Q: What is the target?

A: It is a helix-turn-helix transcriptional regulator from Frankiaceae, possibly just one domain of it. The structures and binding outcomes discussed here are computed predictions, not measurements.

Q: The binder is a nanobody, and both chains are numbered sequentially.

Target: MTGVTGRLLSLGDVAALLVETSPTGTISRQTADAITRRKGFPDPVTRTAAGRLWDEEQVRAWIAEHRRPPEAPPDTGPLR

Starting nanobody: QVQLQESGGGLVQPGGSLRLSCAASGSVSSILRTGWYRQAPGKQRELVAAIGRYGLTWYADSVKGRFTISRDNAKNTVYLQMNSLKPEDTAVYYCTAFDLVDKQYYWGQGTQVTVSS

Where is the site?

A: It spans the target's helix around A16 to T21, the following loop through T26, helical R60 and I63, and a proline-rich tail from R67 onward. The nanobody meets it with both CDR loops and framework.

Q: Binder Y54, in CDR2, rests against target A16 and E20, its backbone hydrogen-bonding to E20 and R60. Binder Y105, in CDR3, lies against target A72 and P73. Does Y54W/Y105V weaken or strengthen binding?

A: It greatly weakens predicted binding. The nanobody cannot be placed reliably, so there are no new contacts to interpret, and neither mutation can be singled out.

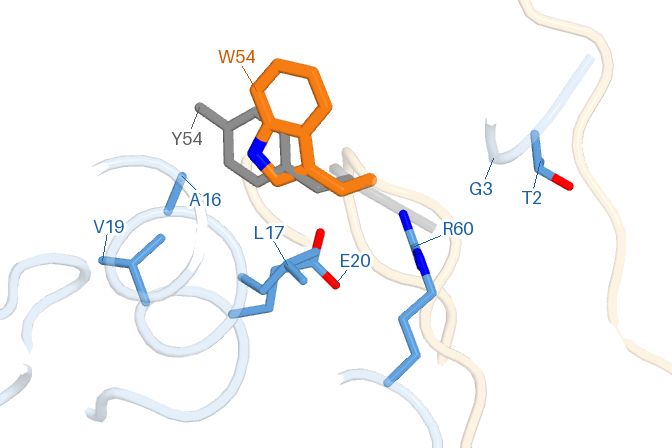
Y54W near target A16, L17, E20 and R60, with the old side chain gray, the new one orange and target residues blue. These views use one predicted model apiece and draw its polar contacts as dashes; the text counts only contacts that most of the models share.

Q: Binder R53, in CDR2, hydrogen-bonds to target E20 through its backbone. Is R53P bad news for binding?

A: Yes, the prediction is worse. Proline touches E20, but the hydrogen bond is gone, probably because proline has no backbone NH to donate.

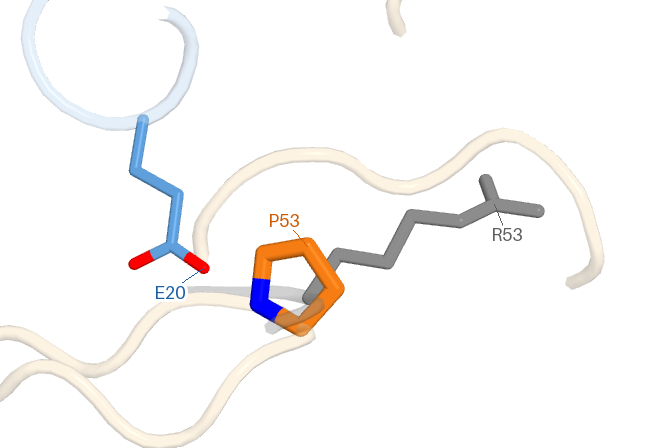
R53P beside target E20.

Q: I only have budget for variants that improve binding. Binder L100, in CDR3, sits against target G25. Does L100Q qualify?

A: It qualifies; predicted binding goes up, and this becomes the template, the design that further mutations build on. Glutamine keeps the contact and adds a hydrogen bond to G25's backbone, while binder L32 also reaches G25. Glycine leaves its backbone exposed, which likely suits a polar partner.

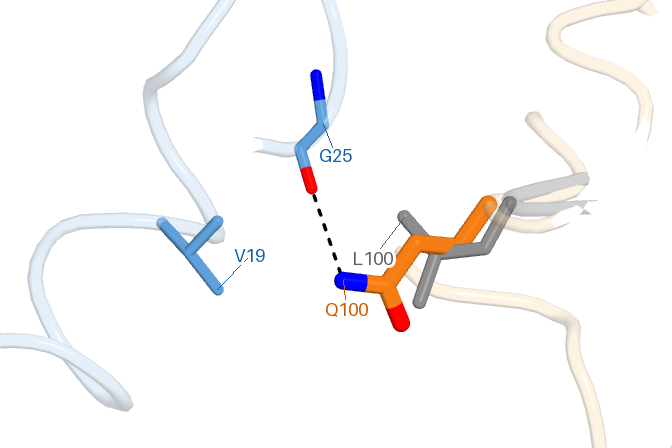
L100Q with target V19 and G25.

Q: Binder Y54 leans on target A16 and E20. Does the Y54R variant lose affinity?

A: No, it gains predicted affinity and becomes the template. Arginine lies along A16 and L17 and keeps the backbone hydrogen bonds to E20 and R60. Its long chain may fit the helix better, and its charge may complement nearby E20, though no salt bridge appears.

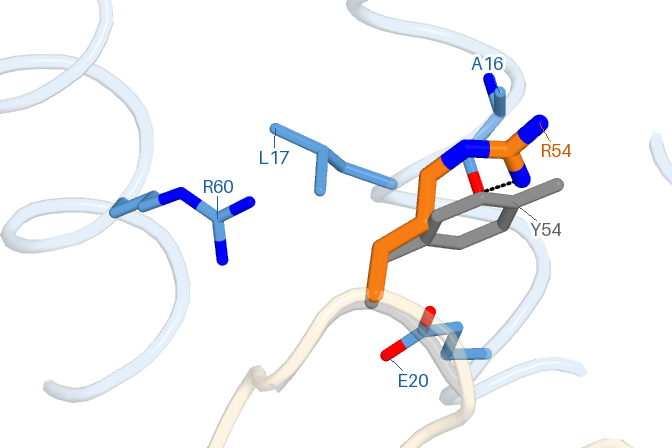
Y54R with target A16, L17, E20 and R60.

Q: Binder R53 has its backbone hydrogen bond to target E20. Is R53K an upgrade over the template?

A: No, it's a predicted sideways move, and the template stays. Lysine keeps both that bond and the positive charge, so little seems to change for the target.

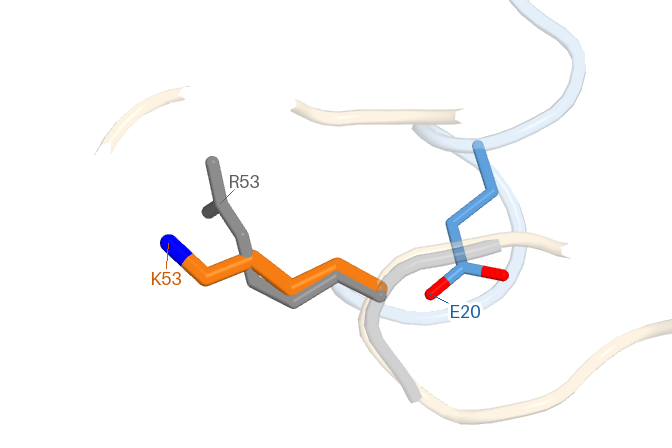
R53K beside target E20.

Q: Binder D99, in CDR3, has no lasting contact with the target. Is D99S an upgrade?

A: No, more of a sidegrade in the prediction, so D99 stays. Serine makes no consistent contact either, which probably explains the indifference.

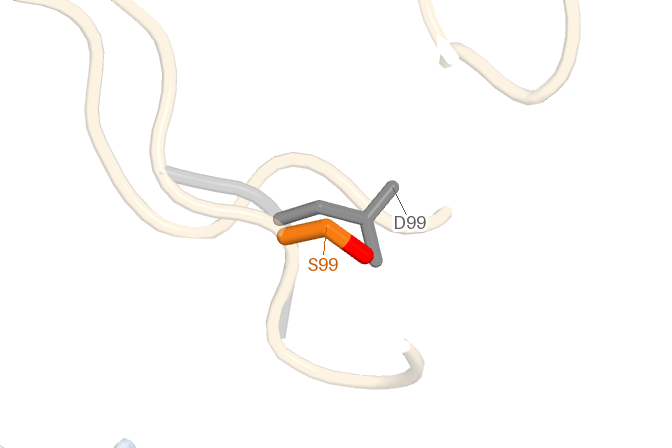
D99S, with no target residue close enough to be drawn.

Q: Binder R54 lies along target A16 and L17. Does R54F weaken or strengthen binding?

A: It weakens modelled binding. Phenylalanine touches A16, L17 and E20 and retains the backbone hydrogen bonds, so lost contacts are not the explanation. Replacing a positive charge with a hydrophobic ring beside acidic E20 may be the cost.

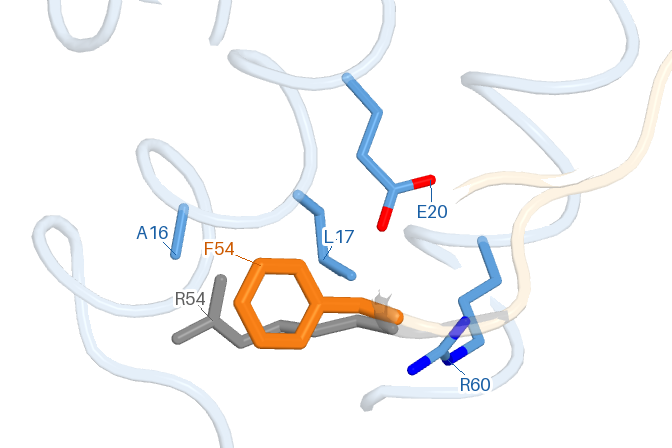
R54F with target A16, L17, E20 and R60.

Q: In CDR2, binder G52 only grazes target E20, while R53 bonds to it through the backbone. Is G52M/R53K bad news?

A: No, it's good news in the prediction, and both mutations join the template. M52 settles against target E20 and P69, and binder R54 gains contact with E20. Meanwhile, K53 only brushes E20, binder L56 lets go of L17 and E20, and binder L32 leaves G25. Since R53K alone is neutral, the likely contributor is methionine, filling space between the target's helix and tail.

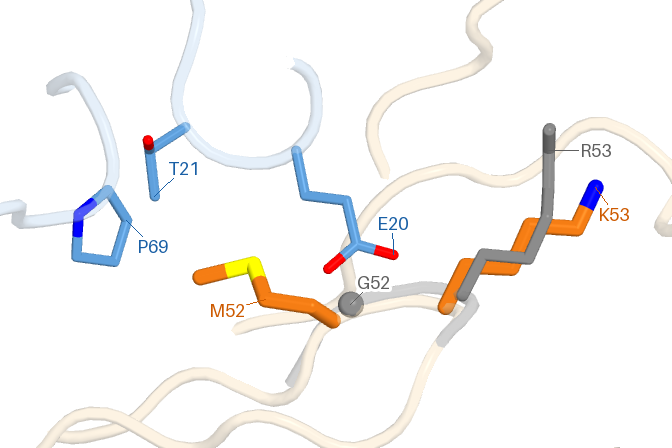
G52M/R53K with target E20, T21 and P69.

Q: Binder M52 sits between target E20 and P69. Does M52R qualify for my budget?

A: It doesn't; predicted binding falls sharply. Arginine touches E20 and T21 and hydrogen-bonds to R67's backbone, but gives up P69, and binder L32 loses target V19. A charged group may be a poor substitute for nonpolar contact with the proline ring.

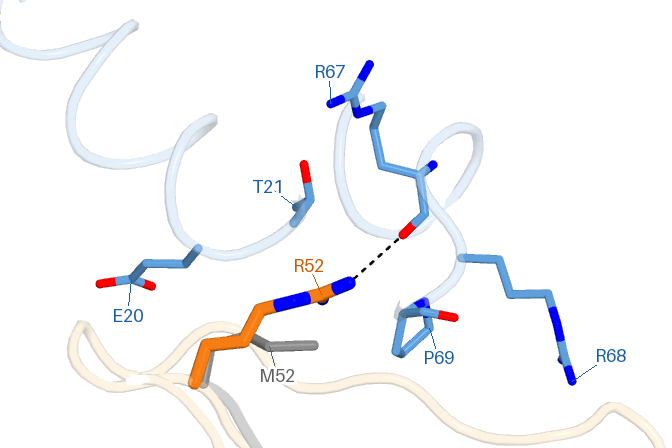
M52R with target E20, T21, R67 and P69.

Q: Binder R54 now touches target A16, L17 and E20, and binder Y105 touches A72 and P73. Does R54N/Y105F lose affinity?

A: Yes, much predicted affinity is lost. Asparagine adds a hydrogen bond to E20 but no longer reaches A16, while phenylalanine keeps tyrosine's contacts. Binder L32 also loses V19. The shorter, uncharged residue at 54 is a plausible cause, but the missing hydroxyl at 105 could matter too.

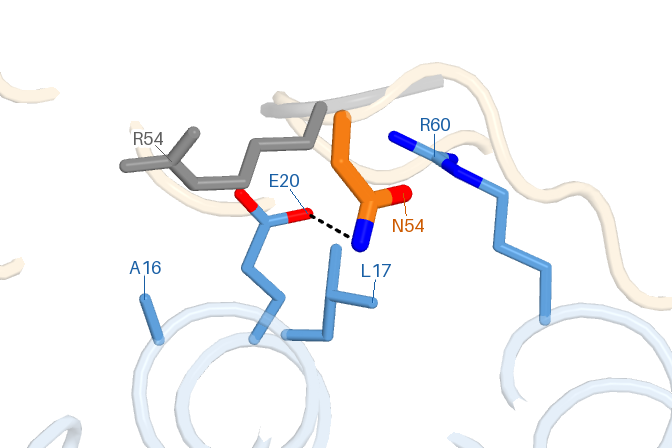
R54N with target A16, L17, E20 and R60.

Q: Binder M52 contacts target E20 and P69. Is M52H an upgrade over the template?

A: No, it's a large predicted downgrade. Histidine hydrogen-bonds to E20's backbone and touches T21, yet misses P69. Binder L32 loses V19, and framework Q39 and Y94 lose target L79. As with arginine, a new hydrogen bond apparently cannot make up for methionine's fit.

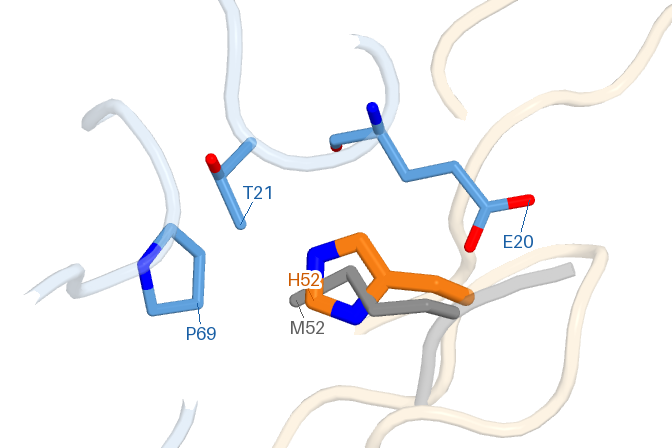
M52H with target E20, T21 and P69.

Q: Binder R54 covers target A16, L17 and E20. Is R54Y, restoring the starting residue, an upgrade?

A: No, a steep downgrade in the prediction. Tyrosine touches L17 and E20 but loses A16 and the backbone hydrogen bond to E20, and the framework contacts with L79 disappear. This supports the inference that a flexible, positive side chain suits this spot better than a ring.

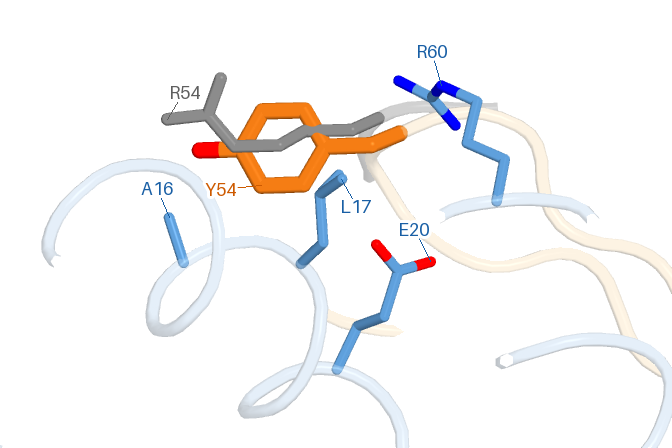
R54Y with target A16, L17, E20 and R60.

Q: In CDR3, binder F98 rests on target T24, and Y105 on A72 and P73. Does F98L/Y105S weaken or strengthen binding?

A: It drastically weakens predicted binding, and no dependable bound arrangement emerges. Removing both rings may strip support from the target's loop and tail, but their separate effects are unknown.

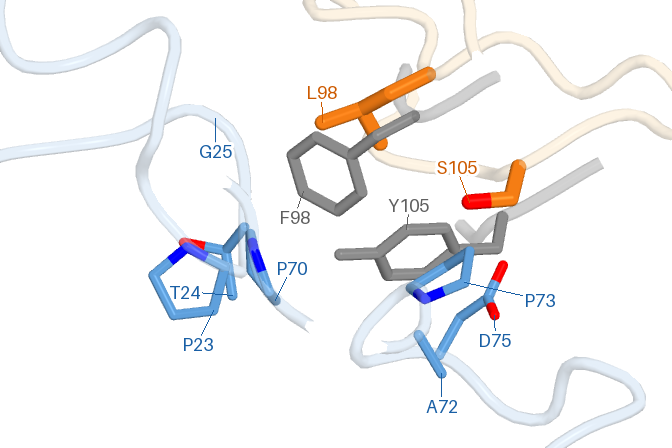
F98L/Y105S with target T24, A72 and P73.

Q: Binder K103, in CDR3, hydrogen-bonds to the backbone of target T24. Is K103A bad news?

A: No, the prediction is neither good nor bad, and the template keeps K103. Alanine hardly reaches T24, and binder Q39 and Y94 lose L79. Both the hydrogen bond and those contacts therefore seem dispensable.

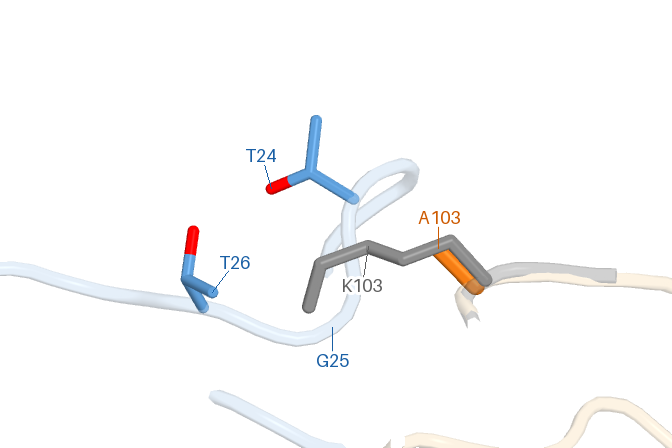
K103A with target T24, G25 and T26.

Q: Binder M52 spans target E20 and P69. Does M52I qualify as an improvement?

A: It doesn't; computed binding drops a long way. Isoleucine keeps E20 but not P69, and binder L32 again loses V19. Being hydrophobic appears insufficient, as the shorter, branched chain probably lacks methionine's reach.

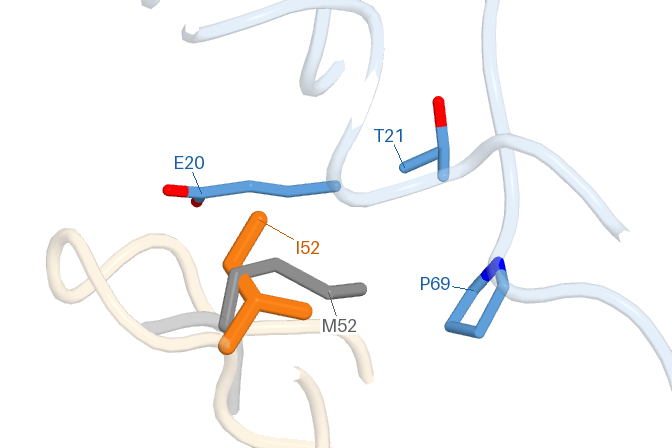
M52I with target E20, T21 and P69.

Q: Binder L56, in CDR2, nestles against target R60 and I63, and binder K103 bonds to T24's backbone. Does L56H/K103I lose affinity?

A: Yes, predicted affinity is much lower. Histidine shifts to I63 and A64, leaving R60, while isoleucine only skims T24. Since K103A is tolerated, suspicion falls on the polar ring at 56, although isoleucine at 103 could carry its own penalty.

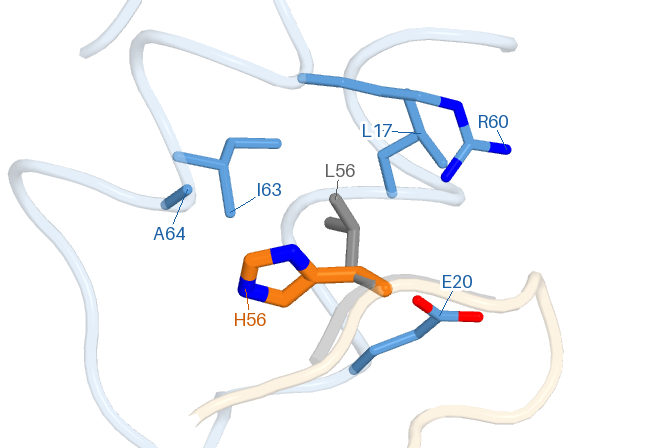
L56H with target R60, I63 and A64.

Q: Binder R33, in CDR1, hydrogen-bonds to the backbones of target E20 and S22 and lies against P70. Binder K103 bonds to T24. Is R33N/K103Q an upgrade over the template?

A: No, it's a major predicted downgrade. Asparagine scarcely reaches E20 and P70, and glutamine finds no stable partner. Framework Y37 also loses its hydrogen bond to target E71 and its packing against A72. Losing arginine's link between helix and tail is the likelier cause, though R33N is not isolated here.

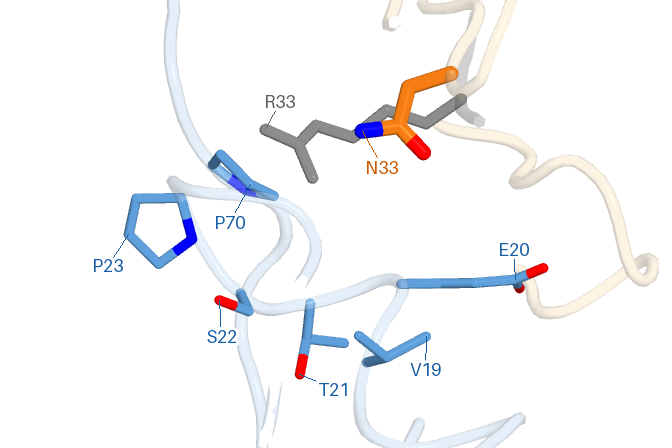
R33N with target E20, S22 and P70.

Q: Binder R54 lies along target A16, L17 and E20, and binder W58, in CDR2, against R68 and P69. Is R54K/W58M an upgrade?

A: No, a severe downgrade in the prediction. Lysine preserves arginine's contacts, and methionine adds T21, I63 and R67 to tryptophan's, yet binder Y37 loses the same interactions with E71 and A72. Tryptophan's broad face may help position the tail, but either mutation could be responsible.

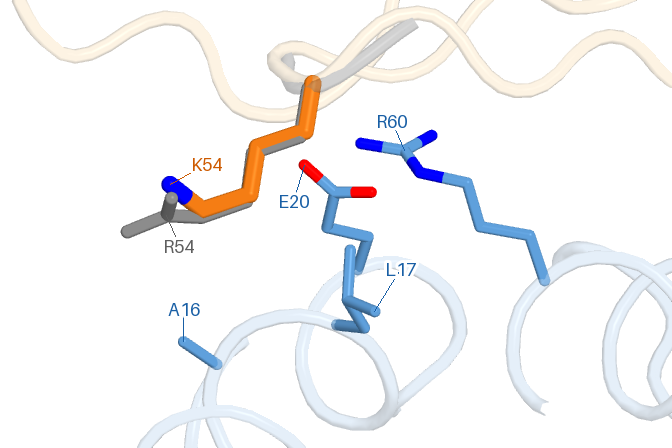
R54K with target A16, L17, E20 and R60.

Q: Binder F98 sits on target T24. Does F98Q weaken or strengthen binding?

A: It weakens predicted binding greatly. Glutamine makes no lasting contact, and binder L32, Q39 and M52 lose target V19, L79 and P69, respectively. The ring may steady the wider interface as well as covering T24.

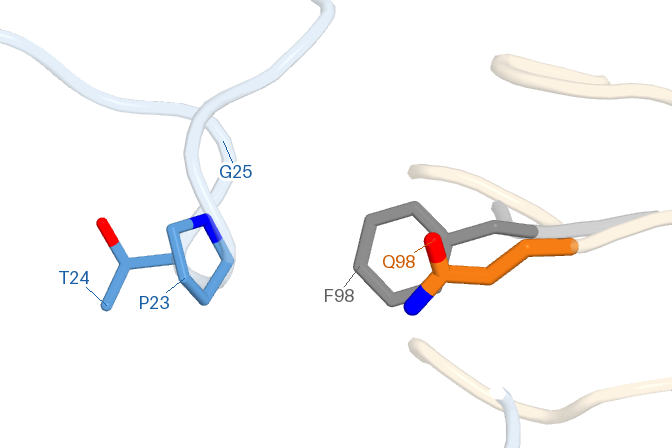
F98Q with target P23, T24 and G25.

Q: Which design is best overall?

A: The template carrying G52M/R53K/Y54R/L100Q. It is predicted to bind far better than the starting nanobody, with a confidently modelled interface.

Final nanobody: QVQLQESGGGLVQPGGSLRLSCAASGSVSSILRTGWYRQAPGKQRELVAAIMKRGLTWYADSVKGRFTISRDNAKNTVYLQMNSLKPEDTAVYYCTAFDQVDKQYYWGQGTQVTVSS

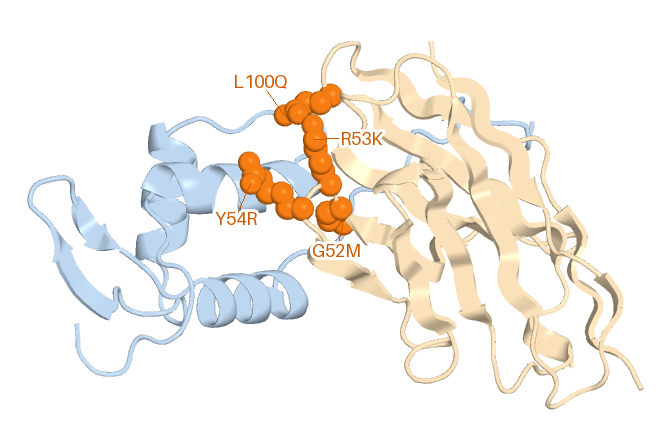
The final complex, with the target pale blue, the binder pale orange and side chains that differ from the start as orange spheres.

Q: What does this target want from a binder?

A: The predictions favor a CDR2 fitted around target E20. Binder position 52 does best with methionine, whose flexible, nonpolar chain also reaches P69, and position 54 with arginine along A16, L17 and E20. In CDR3, they favor phenylalanine at 98 against T24 and glutamine at 100 for G25's backbone.

They also favor keeping binder R33, L56, W58 and Y105, although that evidence comes from paired mutations. Framework Y37, R45, L47, Y94 and W107 line the target's tail, but no variant tests them. There is latitude for lysine or arginine at 53, serine at 99 and alanine at 103.

The predictions argue against proline at 53, aromatic rings at 54, glutamine at 98, and arginine, histidine or isoleucine at 52. Extra hydrogen bonds are not favored when they displace a side chain that already fits well.